The target was the fructose-specific enzyme II A component of the PTS system from Deferribacterales.

Target sequence: MKISDYVDEKHVIFIDEKLDKDALLKLFAEKFRELDAISDSQAIFEALYERELLSSTAVGEEVAIPHAKLANLDDIKMIIAISKVGQDFQAVDNLPVKLFFVVIAPANKMQLHLKALARISRLVKMTDFKKRALEQDSAKKVIDILVEEENKL

Starting minibinder: SRERRRRRRRYRRRLARKILEAGREGRGVEAIIYADWLIMAGGLSREAAELFLREFEDNEEGDSEENIRRLFRRLMSRRRIRREAFRPLYEED

Folding the sequences together gives this model.
Amino acid sequence: MKISDYVDEKHVIFIDEKLDKDALLKLFAEKFRELDAISDSQAIFEALYERELLSSTAVGEEVAIPHAKLANLDDIKMIIAISKVGQDFQAVDNLPVKLFFVVIAPANKMQLHLKALARISRLVKMTDFKKRALEQDSAKKVIDILVEEENKL
Amino acid sequence: SRERRRRRRRYRRRLARKILEAGREGRGVEAIIYADWLIMAGGLSREAAELFLREFEDNEEGDSEENIRRLFRRLMSRRRIRREAFRPLYEED
């Protein structure tokens, strides 16, 4: 699977102010509603929130991968959020989070869900995507970098 | 530096703790993702990392949560992977 098959420039957001964790998850949920015409951003928010309560998805190195399962979804949906100011997301390494990959997945496609999350890990750790994307102010440039860096995997 | 090395050891220990907690609670996706991040933080030897990645990439059974829990158990049944992943919990300074 390729991340660049699931996102384009409209899936990239920039967050220039500090927000609390709940506000961030609500913002992500509303973005999914806007992009995919999913009628219930509250259901998306609740799924992300309930998952986050179990353990932090801020895995370290300024990256978080908020994710959740939804019953009424037919394919994985993703957004990328960049916050150069850094967000307090209770990271495993106690660093602020600057790069978010937010993933919602069908509850009956757990293998694809796992592979998507692992693909994100490889992109962040085995390429220059994180470093290069964090230097950008343009969603188009972020996506161009994503395509270029993912091809190195 | 000495402080950077201490921070990396603490980070690896926290990841190892998360793997253990997620595994005990049957949260297979989370357990595997934390383990994946531990590998990339240098917490496993090259040999253990290659075994983990091969098992992960070759897995074709997994569209249910139970299948993902089986994958995690299979990964942890590899003694080298299990021993190295949880070493940070038992190592002394």

Every structure and change in binding described here was predicted by computation, and none was measured.

## M40L

Swapping M to L at position 40, in the binder's second helix, was predicted to weaken binding. Methionine had rested against target S121 and K125, whereas the shorter, branched leucine met V59 and V124. That shift alone did not explain the loss. The starting design remained the parent, the best design so far.

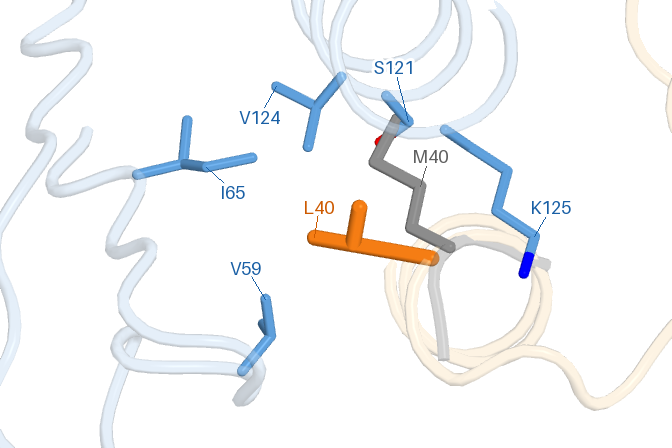
M to L at position 40, the parent overlaid on the mutant's pose, with the old side chain gray, the new one orange and target V59, S121, V124 and K125 blue. Throughout, dashed lines are the polar contacts of just the one model drawn; the text goes by what most predictions agree on, which may be fewer bonds.

## I68V

Predicted affinity decreased sharply with I to V at position 68, in helix 4, and the swap was dropped. Isoleucine had lain against target M110 and L114. Its extra carbon may have been needed to reach this nonpolar patch, but the mutant could not be placed reliably, leaving valine's contacts unknown.

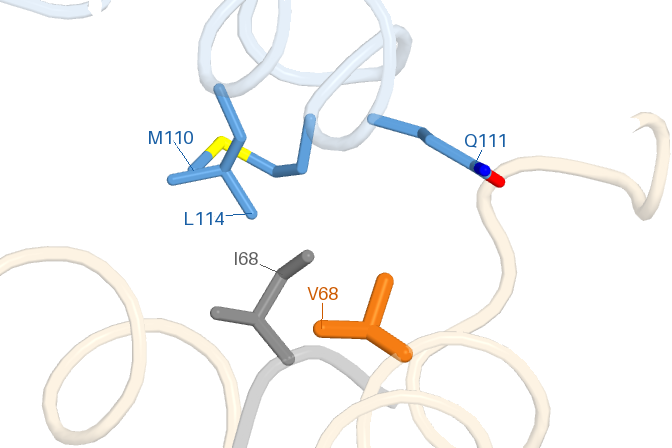
I to V at position 68, with target M110, Q111 and L114.

## D36I

With D to I at position 36, in helix 2, the mutant was predicted to bind far better and became the parent. Aspartate had only grazed target A118, S121 and R122; isoleucine settled against L117 and A118. Removing a charge from beside these nonpolar residues probably made the surface easier to bury. Binder R4 and L53 also gained contacts with target D93 and S121, respectively.

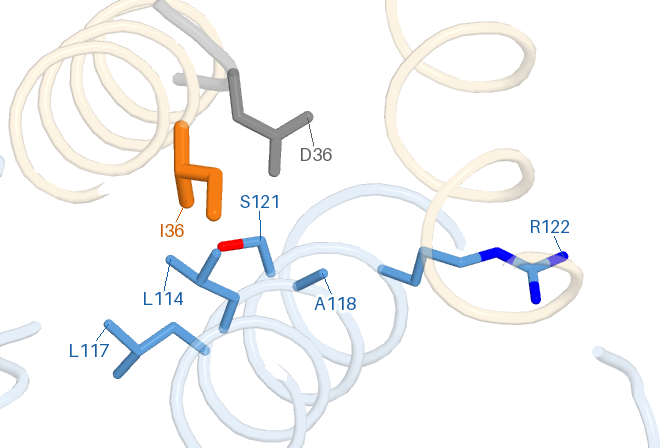
D to I at position 36, with target L117, A118, S121 and R122.

## I36T and D63W

Combining I to T at position 36 with D to W at loop position 63 left predicted affinity about level, and neither was kept. Threonine, also uncharged, retained target L117 but lost A118. Tryptophan gave up aspartate's hydrogen bonds to the backbone of target M110 and Q111, and lay along Q111, L114 and K115. New packing may have offset the losses.

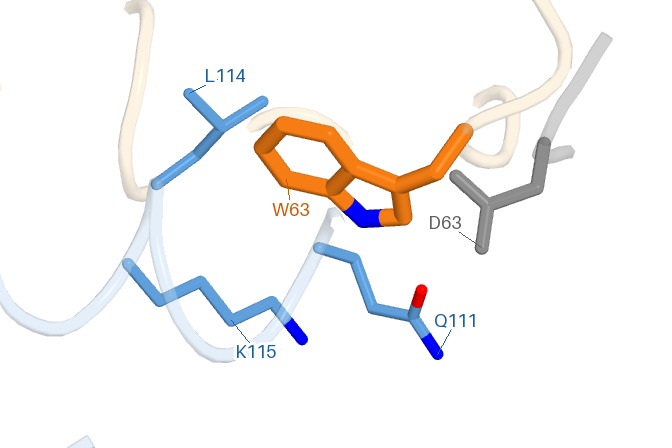
D to W at position 63, the parent overlaid on the mutant's pose, with target Q111, L114 and K115.

## R46I

R to I at position 46, in helix 3, made little difference to predicted binding, so the parent stood. Arginine had leaned on target M126, while isoleucine only brushed K125 and M126, suggesting that this contact contributed little.

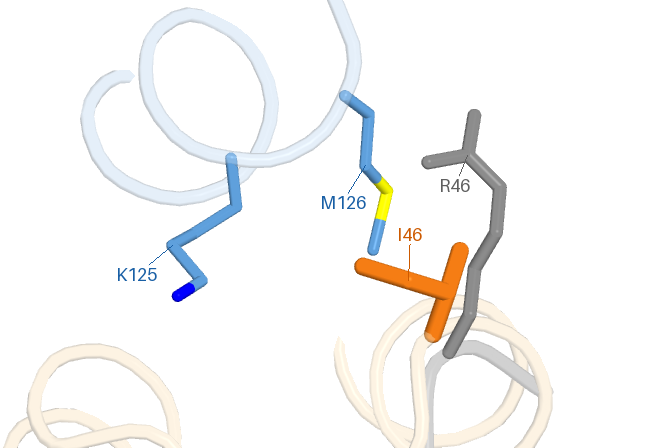
R to I at position 46, with target K125 and M126.

## S64D

The mutant with S to D at loop position 64 roughly tied with the parent by the score and was set aside. Both side chains scarcely reached target M110, so the added charge apparently had little to act on.

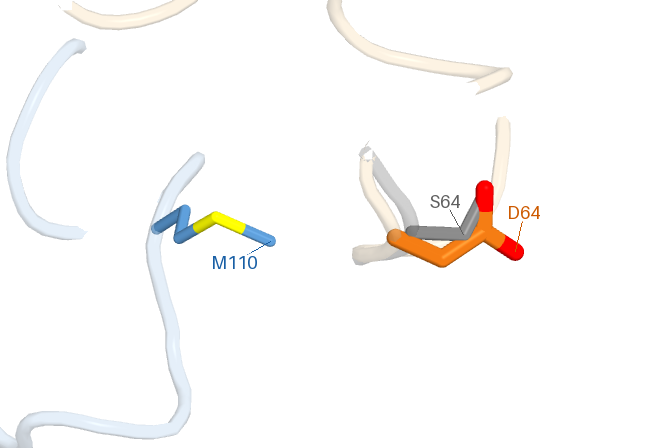
S to D at position 64, with target M110.

## A35M and W37L

Two swaps in helix 2, A to M at position 35 and W to L at position 37, increased predicted affinity and were carried forward. Neither residue at 35 made lasting contact with the target. Tryptophan had spanned target T57, V59, I65 and H67, of which leucine kept V59. Meanwhile, binder Y11 and K18 gained hydrogen bonds to the target backbone at S56 and L54, respectively. The smaller leucine may have let helix 1 settle closer, although neither swap was tested alone.

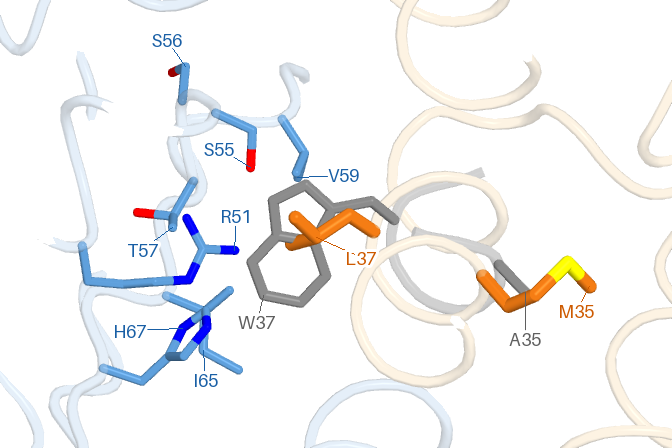
W to L at position 37 and A to M at position 35, with target S56, T57, V59, I65 and H67.

## R73E

Reversing a charge in helix 4, R to E at position 73, left predicted binding essentially unchanged, and the parent was retained. Neither side chain engaged the target steadily, which probably explained the indifference.

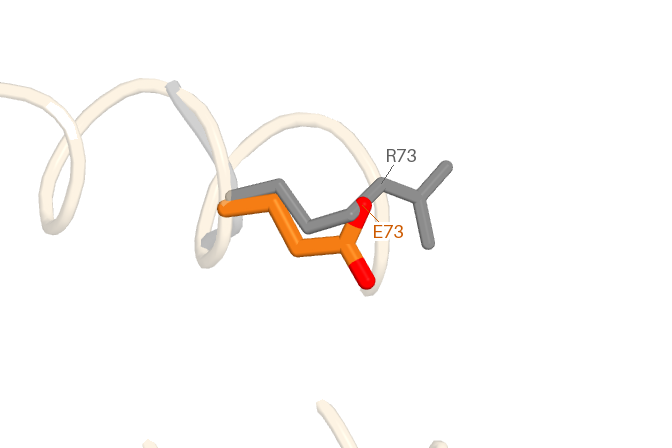
R to E at position 73, with no target residue near enough to draw.

## R8V and F56V

The mutant carrying R to V at position 8, in helix 1, and F to V at position 56, in helix 3, was superior by the score and became the parent. V8 touched target D93, as arginine had. V56 preserved phenylalanine's nonpolar contacts with target L114 and A118 but lost K115. Binder M40 gained contact with target I65 and a backbone hydrogen bond to K125. Smaller side chains perhaps improved the fit, but the credit could not be divided.

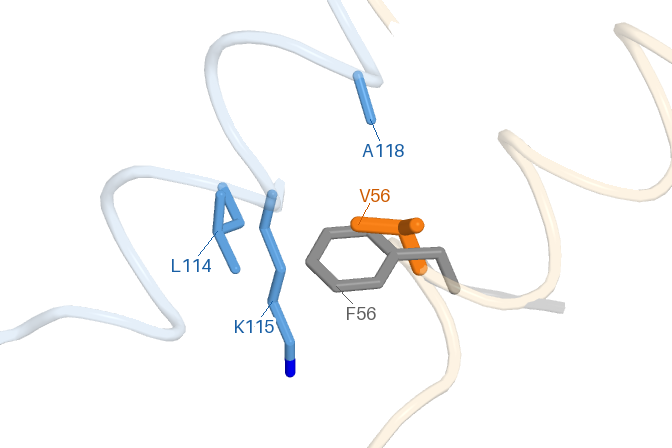
F to V at position 56, with target L114, K115 and A118.

## L15Q and E57R

L to Q at position 15, in helix 1, and E to R at position 57, in helix 3, hardly moved predicted affinity and were not adopted. Both residues at 15 only skimmed target S55. Glutamate had formed salt bridges with target R119 and R122, whereas arginine put a like charge beside R122. The contacts did not explain why this was tolerated.

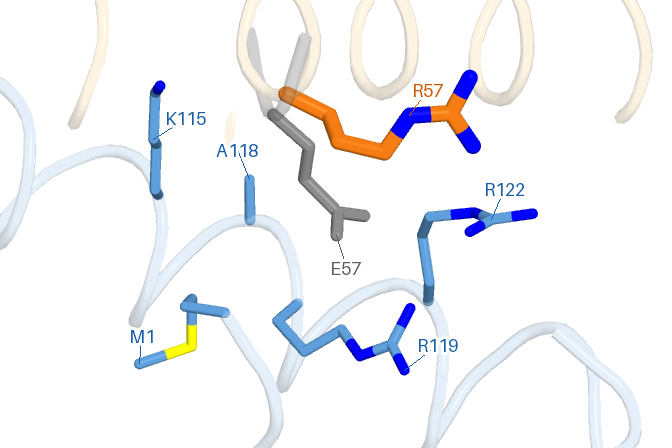
E to R at position 57, with target A118, R119 and R122.

## M40D

Predicted binding held about steady with M to D at position 40, and the parent stayed. Methionine had covered target V59, I65, S121 and V124; aspartate instead hydrogen-bonded to S121. The backbone hydrogen bond to target K125 passed to binder I39. These bonds may have compensated for lost packing, though why aspartate was tolerated when leucine, in an earlier parent, was not remained unclear.

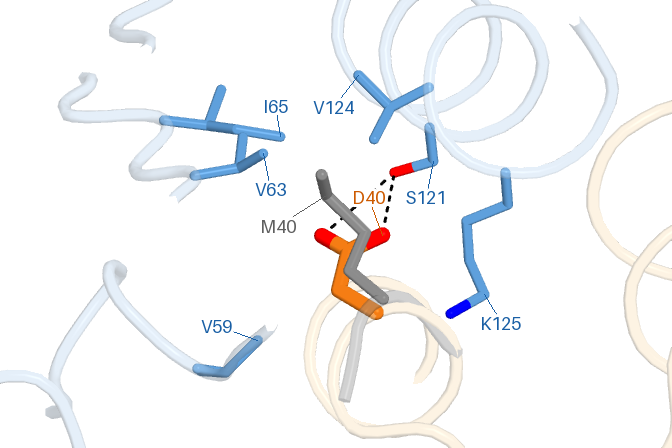
M to D at position 40, with target V59, I65, S121, V124 and K125.

## K18R and E65R

Pairing K to R at position 18, in helix 1, with E to R at position 65, in helix 4, gave comparable predicted affinity, and neither was retained. R18 lost lysine's contact with target S55 but kept the hydrogen bond to the L54 backbone. R65 still touched target M110, though its positive charge lay near K69. The preserved contacts may have sufficed.

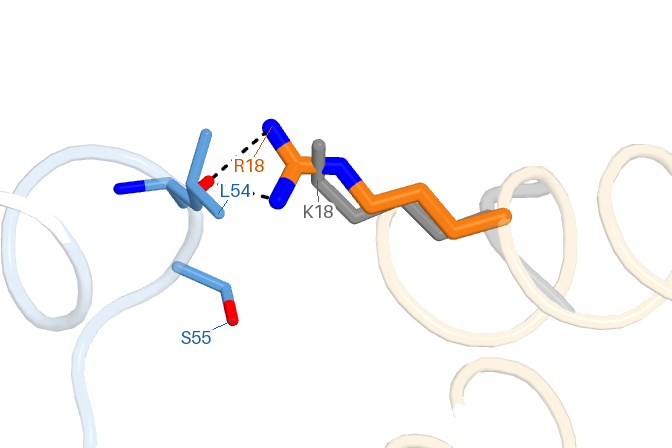
K to R at position 18, with target L54 and S55.

## R7S and A49F

With R to S at position 7, in helix 1, and A to F at position 49, in helix 3, the mutant was predicted to bind much like the parent and did not replace it. Serine traded arginine's contact with target N94 for a hydrogen bond to the V92 backbone. Phenylalanine pressed on target K125 and M126, where alanine had hardly reached. Binder R46 lost its contact with M126, so the changes may have cancelled.

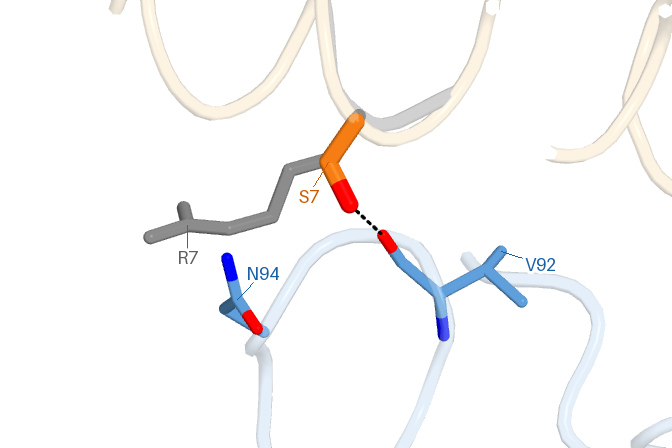
R to S at position 7, with target V92 and N94.

## L15H and R46V

L to H at position 15, together with R to V at position 46, was about neutral by the score, leaving the parent in place. Histidine hydrogen-bonded to target S55, which leucine's side chain could not do, while the shorter valine largely withdrew from target M126. Either both effects were small or they balanced.

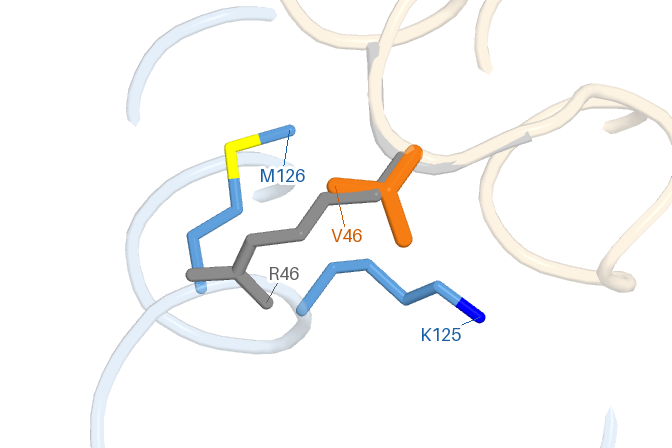
R to V at position 46, with target K125 and M126.

## E50I and L53M

In helix 3, E to I at position 50 and L to M at position 53 produced no clear change in predicted affinity and were not kept. Isoleucine held on to target M126 but lost glutamate's salt bridge to R122. Methionine retained leucine's contacts with target S121 and R122, but not A118. A new salt bridge between binder E30 and target K69 possibly compensated.

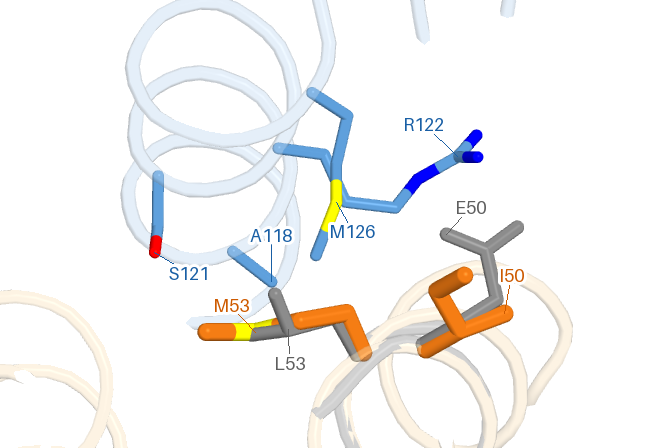
L to M at position 53 and E to I at position 50, with target A118, S121, R122 and M126.

## What the predictions favored

The best design combined R8V, A35M, D36I, W37L and F56V, and was predicted to bind far better than the start, with a confidently modelled interface.

Final sequence: SRERRRRVRRYRRRLARKILEAGREGRGVEAIIYMILLIMAGGLSREAAELFLREVEDNEEGDSEENIRRLFRRLMSRRRIRREAFRPLYEED

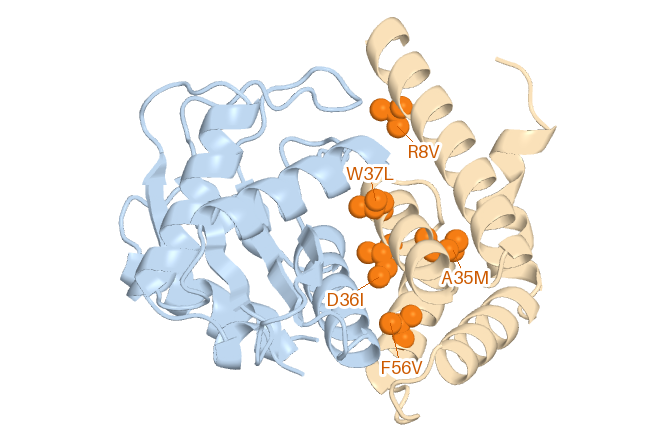
The final complex, with the target pale blue, the binder pale orange and side chains that differ from the start as orange spheres.

Above all, the predictions favored nonpolar cover for target M110, L114, L117 and A118, supplied by binder I32, I33, I36, V56 and I68. Isoleucine at 36 and 68 had the clearest support. Around target V59, they favored Y11 alongside a compact L37, although leucine there, like valine at 8 and 56, was supported only as part of a pair. Hydrogen bonds from binder Y11, K18 and D63 to the target backbone complemented this packing, while individual salt bridges to target R119 and R122 appeared dispensable. The choices to avoid were aspartate at binder position 36, the shorter valine at 68 and, at least in the starting design, leucine at 40.